Nanobody design against a bacterial HEPN domain protein

The target is a bacterial HEPN domain protein, or possibly one domain of it. The site combines helical surface with loops, one of them rich in aromatic residues.

Target sequence: MSEQVEKWLLKAEHDLIVARNESKIEGAPTDVICFHCQQAVEKYLKAFLTHHQVDMRRTHNIAELLTLCIEKDRDFEELKKRRIYELTIYAVQVRYPDDFYIPSPEETTEALTMAEYTRAFVMRKLS

Starting nanobody (VHH): QVQLVESGGGLVQAGGSLRLSCTASGRGFTVLLMAWFRQAPGKEREFLATVNGFNGRTYYMDSVKGRFTISRDKGKNTVYLQMDSLKPEDTAVYYCTAIAVDGDVSEYWGQGTQVTVSS

Structure prediction before any mutation:
């Protein structure tokens, strides 16, 4: 596994650790938890693409990254069925204090599930 | 590019209702969120309500919860704001916003529509 792939995985792990820890705190900001879920998913996909030496410099969101992953390995259609690209909403929310979308507890749980599933999926593909 | 066009504003008596609409148009984009803001004279811009472009879940500020309803048209990039039990303090310019993807993620704003509530 290349040094660059390991860097992406480490950054993704850090995001997921933050999301998990915040989710255990009563009253924790759901928008921040979901943001880190989105960041983790994006970085896991980047780790896979880096491992396969895919040029991703023209990609800007999870949907574009996922399209490239599917072209490399059709099993990534499973992540599309789980709608992981919808996490992109949470990347925007934290940039604009006037643009409000506060995730519900149910949406927060779903974002965590998506991130955990993506982690397990990608780690299996890299093994 | 995405363009937002609002309509439905006007003059209404206190206690009355208005329905605002806003359509996002353009080529090759996907809407993530659509929202309504307002700005009263001399005040800061205020967020009112948002609808998730994927699952349709809505979120409201407490100040308008129960009186205003945000909704969307399935298959179209159109959002509505049904405003009931209007009060003079609801007088403002109402802005439609969208967060959309057309390669990059960008924020778009309409030009606004005036709502005036007379006592």
């Amino acid at each position: 596994m290349s040094e660059q792939v390991e860097k992406w995985l480490l950054k993704a792990e850090h995001d997921l650790i933050v999301a998990r820890n915040e989710s255990k705190i009563e009253g924790a900001p759901t928008d921040v938890i979901c943001f880190h879920c989105q960041q983790a998913v994006e970085k896991y996909l980047k780790a896979f693409l880096t491992h396969h030496q895919v040029d991703m410099r023209r990609t800007h969101n999870i949907a574009e990254l996922l399209t490239l992953c599917i072209e490399k390995d059709r099993d990534f259609e499973e992540l599309k069925k789980r709608r992981i690209y919808e996490l992109t909403i949470y990347a925007v929310q934290v940039r604009y204090p006037d643009d409000f979308y506060i995730p519900s507890p149910e949406e927060t749980t779903e974002a965590l599930t998506m991130a955990e599933y993506t982690r397990a999926f990608v780690m299996r593909k890299l093994s | 590019q995405v363009q937002l066009v609002e309509s439905g504003g006007g003059l209404v008596q206190a206690g009355g209702s208005l329905r605002l609409s806003c359509t996002a148009s353009g080529r090759g984009f996907t809407v993530l969120l659509m929202a309504w803001f307002r700005q009263a004279p001399g005040k800061e811009r205020e967020f009112l309500a948002t609808v998730n472009g994927f699952n349709g879940r809505t979120y409201y500020m407490d100040s308008v919860k129960g009186r205003f309803t945000i909704s969307r048209d399935k298959g179209k990039n159109t959002v509505y704001l049904q405003m009931d039990s209007l009060k003079p303090e609801d007088t403002a310019v109402y802005y439609c916003t969208a967060i959309a993807v057309d390669g990059d993620v960008s924020e778009y704003w309409g030009q606004g529509t005036q709502v005036t509530v007379s006592s």

Numbering is sequential along each chain, not an antibody scheme. All structures and effects on binding here are computational predictions, not measurements. Each candidate carries one binder mutation and is compared with the baseline, the best design so far.

The first candidate, N55E in CDR2, is predicted to bind far worse. Binder Asn55 hydrogen bonds to target Glu107, whereas the mutant has no reliable pose. Glutamate cannot donate that bond and brings like charges together, a plausible cause.

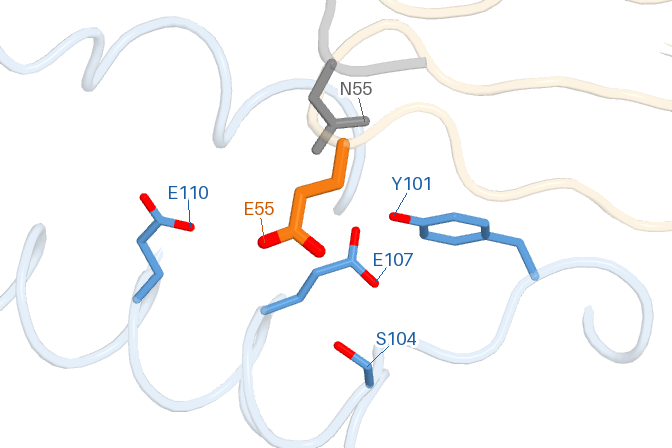
N55E near target Tyr101, Ser104, Glu107 and Glu110, with the old side chain gray, the new one orange and target residues blue. In every panel, a dashed line is a polar contact in that particular model; the text follows the consensus of the predictions, so the two can differ.

N55L also ranks far worse, with no convincing placement on the target. Leucine is uncharged, so repulsion cannot explain both results. The likelier common factor is the loss of a hydrogen bond donor for target Glu107.

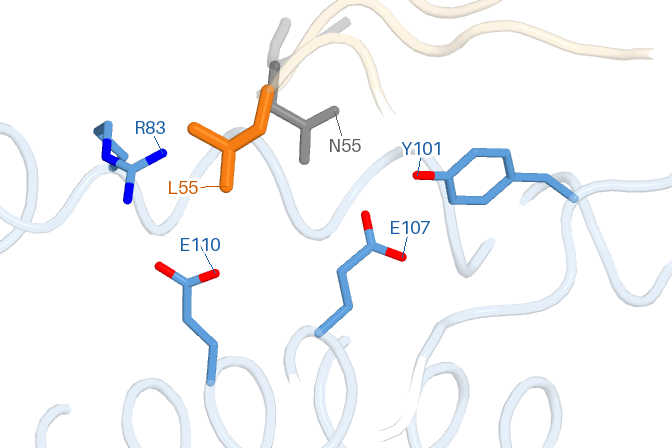
N55L laid onto the earlier design's pose, with target Arg83, Tyr101, Glu107 and Glu110.

In CDR1, L33D is predicted to bind far worse. Binder Leu33 rests against target Ile89 and Tyr101, but with aspartate the docking becomes uncertain. A carboxylate is probably costly to bury between these largely nonpolar side chains.

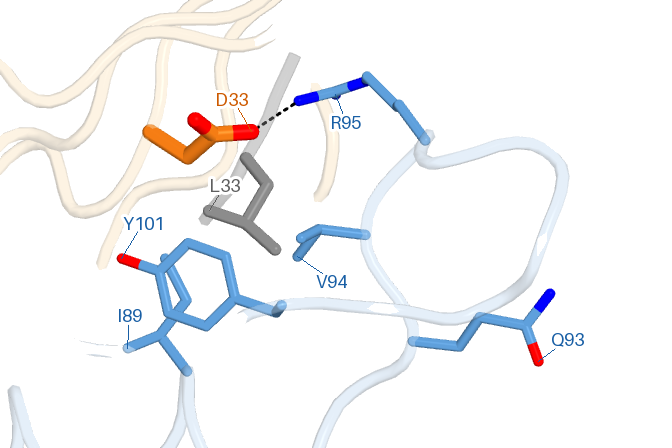
L33D with target Ile89, Val94, Arg95 and Tyr101.

Next door, L32Y ranks better and becomes the baseline. Leu32 only grazes target Thr88, Ile89 and Val92, while tyrosine settles against Thr88 and Ile89, which may anchor CDR1 on the helix. Binder Leu33 loses target Tyr101, but binder Ala35 gains Phe100, Val105 gains Asn61, and the binder's own Glu107 hydrogen bonds to target Tyr96.

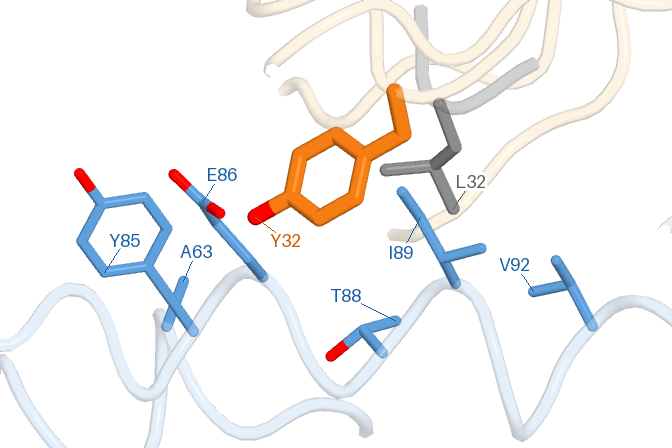
L32Y with target Tyr85, Thr88, Ile89 and Val92.

I99W in CDR3 ranks about the same and is not kept. Isoleucine contacts target Val92, and tryptophan extends this to Tyr96 and Phe100, with a hydrogen bond to Tyr96. Binder Leu33 also reaches Val92, but Phe54 loses target Tyr85 and Val105 loses Asn61, so gains and losses may cancel.

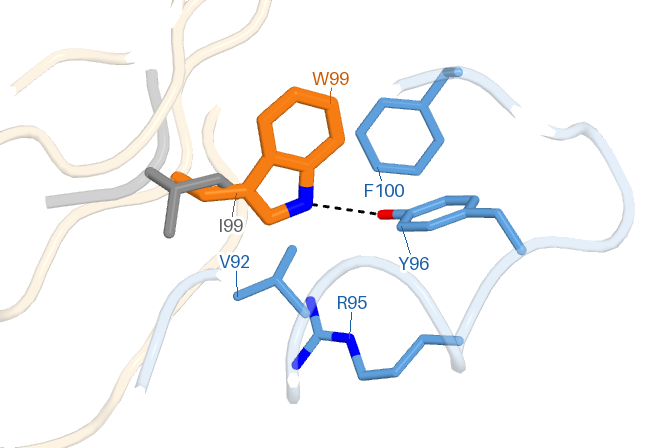
I99W with target Val92, Arg95, Tyr96 and Phe100.

Retried on the Tyr32 baseline, N55E is again predicted to bind far worse. No dependable pose emerges, so the improved CDR1 apparently cannot compensate for replacing the hydrogen bond partner of target Glu107 with an acid.

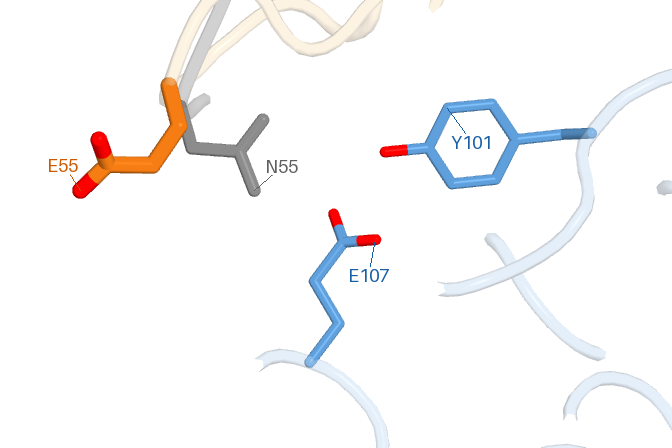
N55E overlaid on the earlier design's pose, with target Tyr101 and Glu107.

The CDR2 mutation N52L ranks far worse. Binder Asn52 lies against target Tyr101 and hydrogen bonds to both it and Glu107. Leucine is similar in size but can make neither bond, which may be why the complex is no longer confidently modelled.

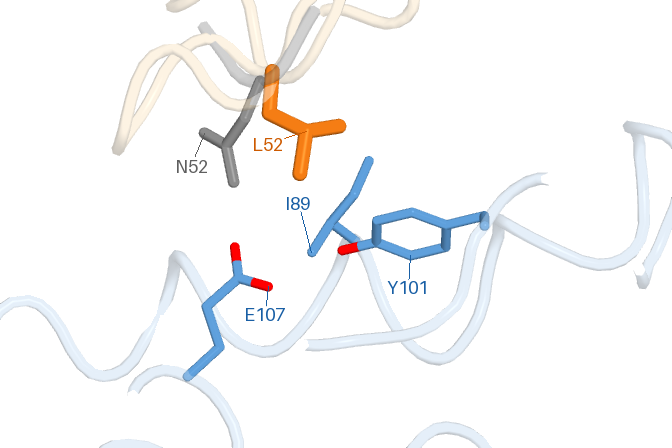
N52L with target Ile89, Tyr101 and Glu107.

Y32F is predicted to bind far worse. The ring keeps target Thr88 but loses Ile89, and binder Val105 leaves Asn61, while binder Leu33 and Asn52 pick up Tyr101 and Ile89, respectively. The deleted hydroxyl has no modelled hydrogen bond to the target, and these shifts do not readily explain so large a drop.

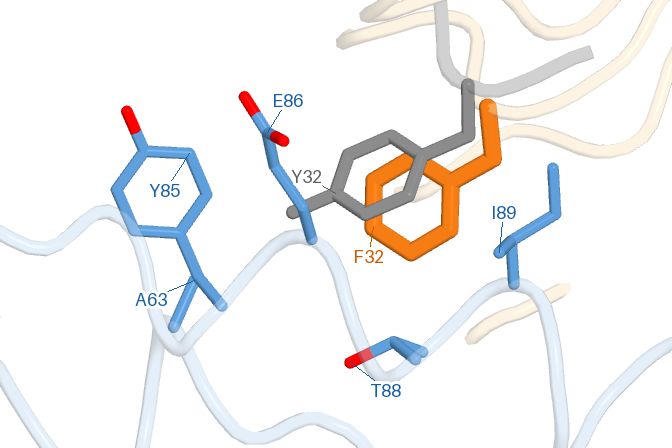
Y32F with target Tyr85, Glu86, Thr88 and Ile89.

With L33W, the design ranks far worse. Leu33 in this baseline sits between target Ile89 and Phe100, and the mutant finds no clear binding mode. Tryptophan is hydrophobic but probably too bulky for the space.

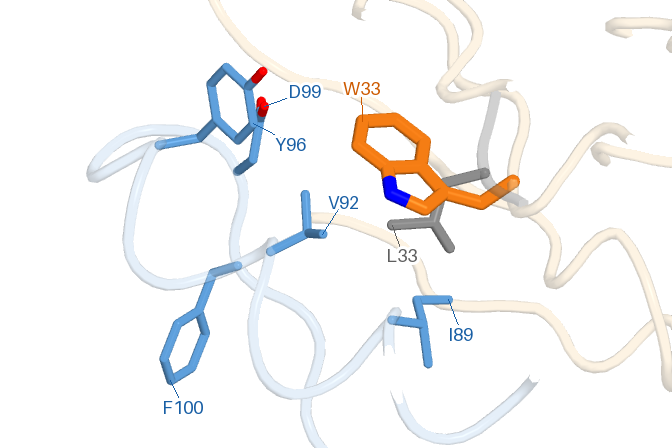
L33W with target Ile89, Val92, Tyr96 and Phe100.

L33S likewise ranks far worse and leaves the pose unresolved. Small, polar serine presumably cannot fill the nonpolar gap that leucine occupies between target Ile89 and Phe100.

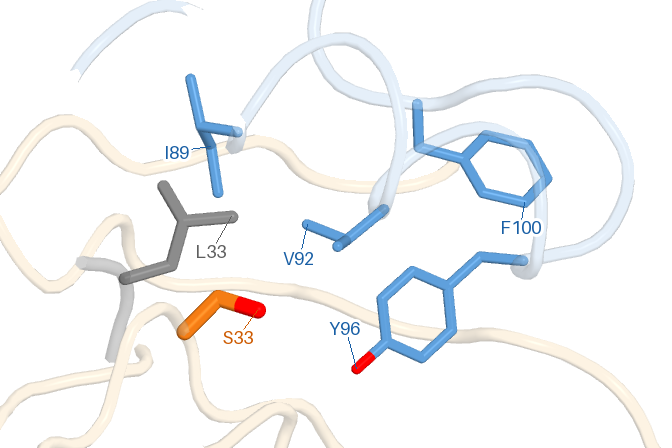
L33S with target Ile89, Val92, Tyr96 and Phe100.

G103H in CDR3 is predicted to bind better and joins L32Y in the baseline. Glycine offers only a backbone hydrogen bond to target Asn61. Histidine keeps it, lies against target Arg58, His60 and Glu64, and hydrogen bonds to the latter two and the Arg58 backbone. An imidazole can donate and accept, which seems to suit this polar patch and outweigh the contacts lost by binder Thr50 with Phe100 and Val105 with Asn61.

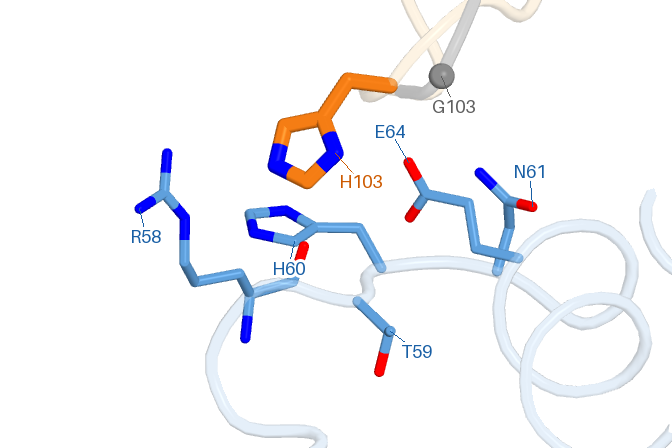
G103H with target Arg58, His60, Asn61 and Glu64.

L33V ranks far worse, without a trustworthy pose. Valine stays aliphatic but is shorter and branches next to the backbone, so it probably cannot bridge target Ile89 and Phe100 as leucine does.

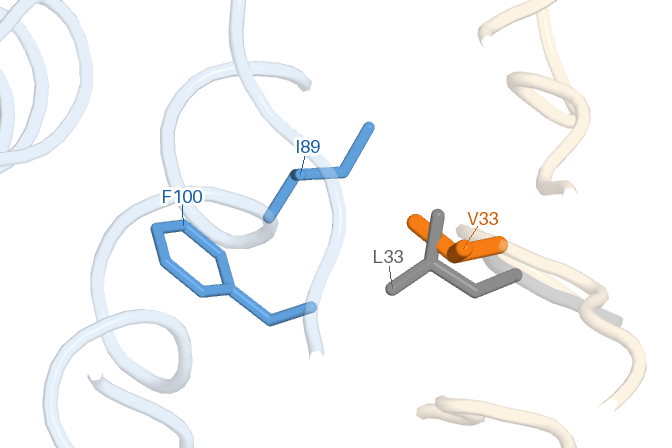
L33V with target Ile89 and Phe100.

In CDR2, F54I is predicted to bind far worse. Binder Phe54 covers target Glu86 and Ile89, while the isoleucine mutant cannot be placed with confidence. This helical surface may need a broad, flat ring rather than hydrophobicity alone.

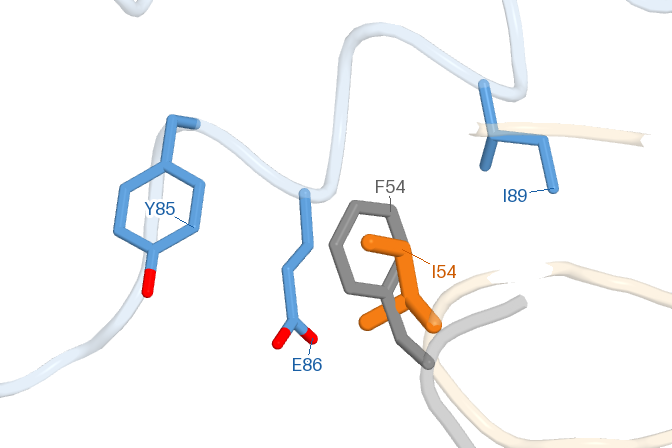
F54I with target Tyr85, Glu86 and Ile89.

Y59V, also in CDR2, ranks better and is carried forward with L32Y/G103H. Tyrosine touches target Phe100, Tyr101 and Ile102, whereas valine touches only Tyr101, and binder Thr50 loses its own Tyr101 contact. These losses do not explain the gain, though a smaller side chain might let the target loop sit more comfortably.

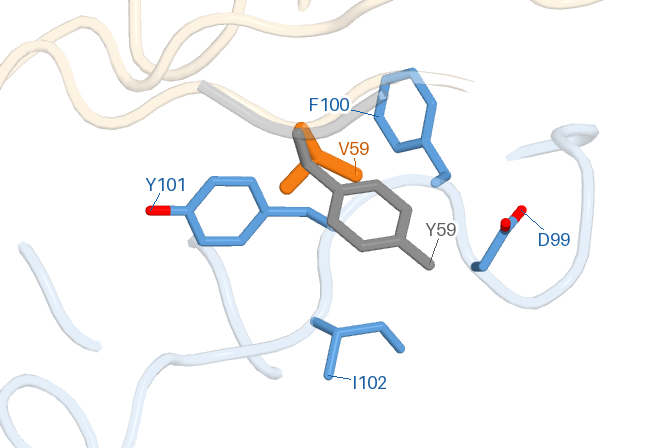
Y59V with target Asp99, Phe100, Tyr101 and Ile102.

On this baseline, I99W is predicted to bind far worse. Tryptophan again adds target Tyr96 and Phe100 to the Val92 contact and hydrogen bonds to Tyr96, but now the pose shifts. Binder Thr50 loses its hydrogen bond to the Phe100 backbone, and Phe54 comes away from Tyr85 and Ile89. In both backgrounds, the larger ring seems to gain local contact at the expense of CDR2.

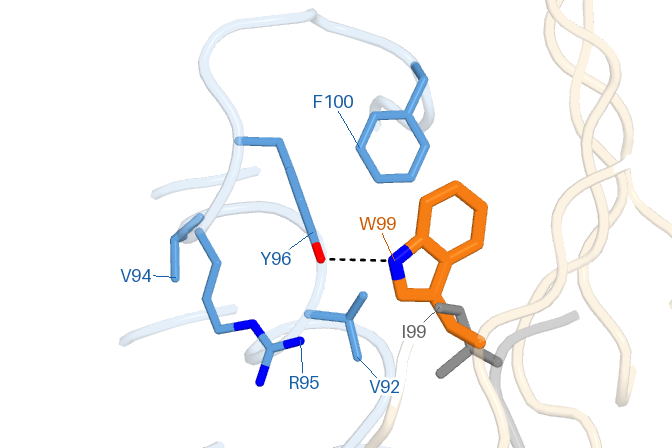
I99W with target Val92, Val94, Tyr96 and Phe100.

The reversion Y32L leaves the ranking essentially unchanged, and Tyr32 stays. Leucine now reaches target Thr88 and Ile89 just as tyrosine does, suggesting that those contacts matter more than the ring itself. Binder Thr50 gains Tyr101 and Val101 gains Asn61, while binder Leu33, Ala35 and Thr50 give up interactions with target Phe100.

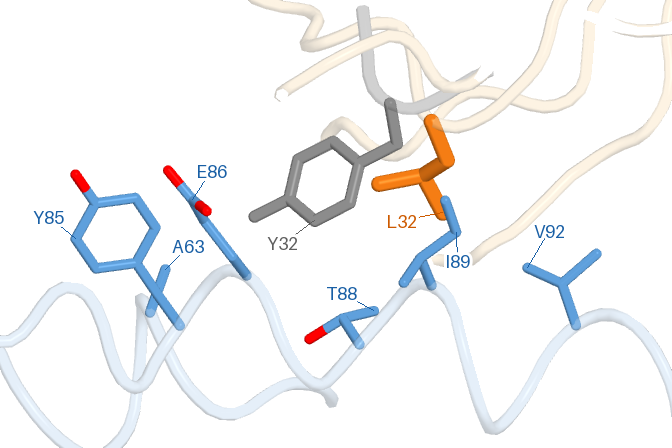
Y32L with target Tyr85, Thr88, Ile89 and Val92.

V31L in CDR1 ranks worse. Neither side chain touches the target consistently, so the effect is probably indirect. Binder Phe37, Val101 and Val105 gain contacts with target Asp98, Asn61 and Tyr96, respectively, but Thr50 loses its bond to the Phe100 backbone and Phe54 loses Tyr85 and Ile89.

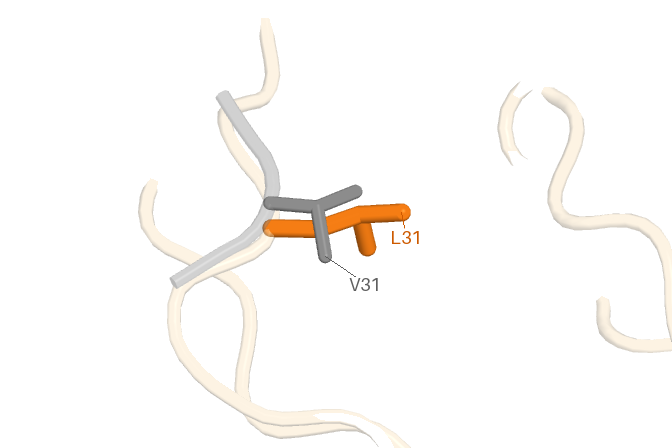
V31L, with no target residue close enough to be drawn.

L33I is predicted to bind far worse. Leucine here contacts target Ile89, Phe100 and Tyr101, but its isomer keeps only Ile89, and binder Phe54 slips off Tyr85 and Ile89. Together with the other mutations at position 33, this suggests that leucine's shape matters as well as its size and hydrophobicity.

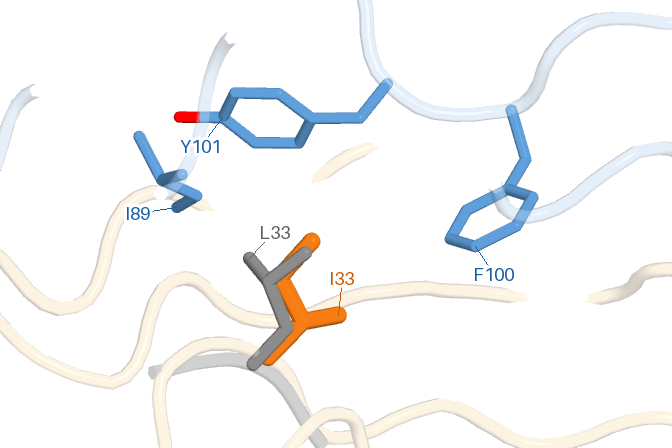
L33I with target Ile89, Phe100 and Tyr101.

The best design overall is L32Y/Y59V/G103H. It ranks far better than the start, and its interface is confidently predicted.

Final sequence: QVQLVESGGGLVQAGGSLRLSCTASGRGFTVYLMAWFRQAPGKEREFLATVNGFNGRTVYMDSVKGRFTISRDKGKNTVYLQMDSLKPEDTAVYYCTAIAVDHDVSEYWGQGTQVTVSS

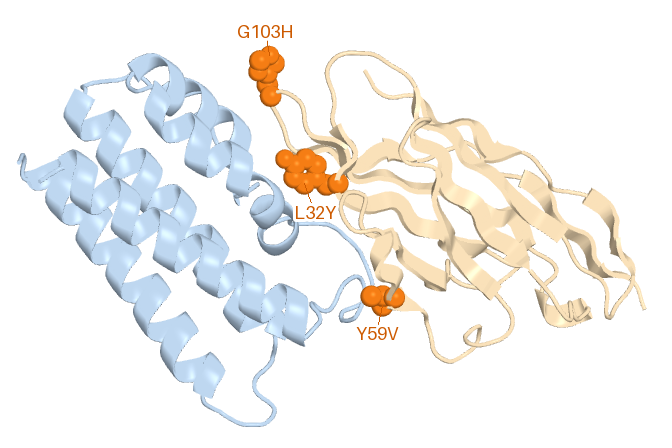
The final complex, with the target pale blue, the binder pale orange and side chains that differ from the start as orange spheres.

The predictions favor a closely fitted nonpolar core around target Ile89, Phe100 and Tyr101. Binder position 33 needs leucine, preferred over every alternative tried, with Ala35, Phe37, Phe47 and Thr50 also surrounding Phe100. On the target helix, an aromatic ring at binder 54 covers Tyr85, Glu86 and Ile89, and position 32 should reach both Thr88 and Ile89, as tyrosine does and leucine can in the final background. Compact side chains suit binder 59 and 99, with valine against target Tyr101 and isoleucine against Val92.

Around that core, the predictions favor hydrogen bonding partners. Binder Asn52 pairs with target Tyr101, Asn55 and the salt-bridging Arg57 with target Glu107, His103 with target Asn61 and Glu64, and binder Glu107 with target Tyr96. They argue against leucine at binder 52 or 55, an acid at 55, phenylalanine at 32, and extra bulk at 31 or 99, where new contacts tend to come with a loosening of Phe54 from the target helix.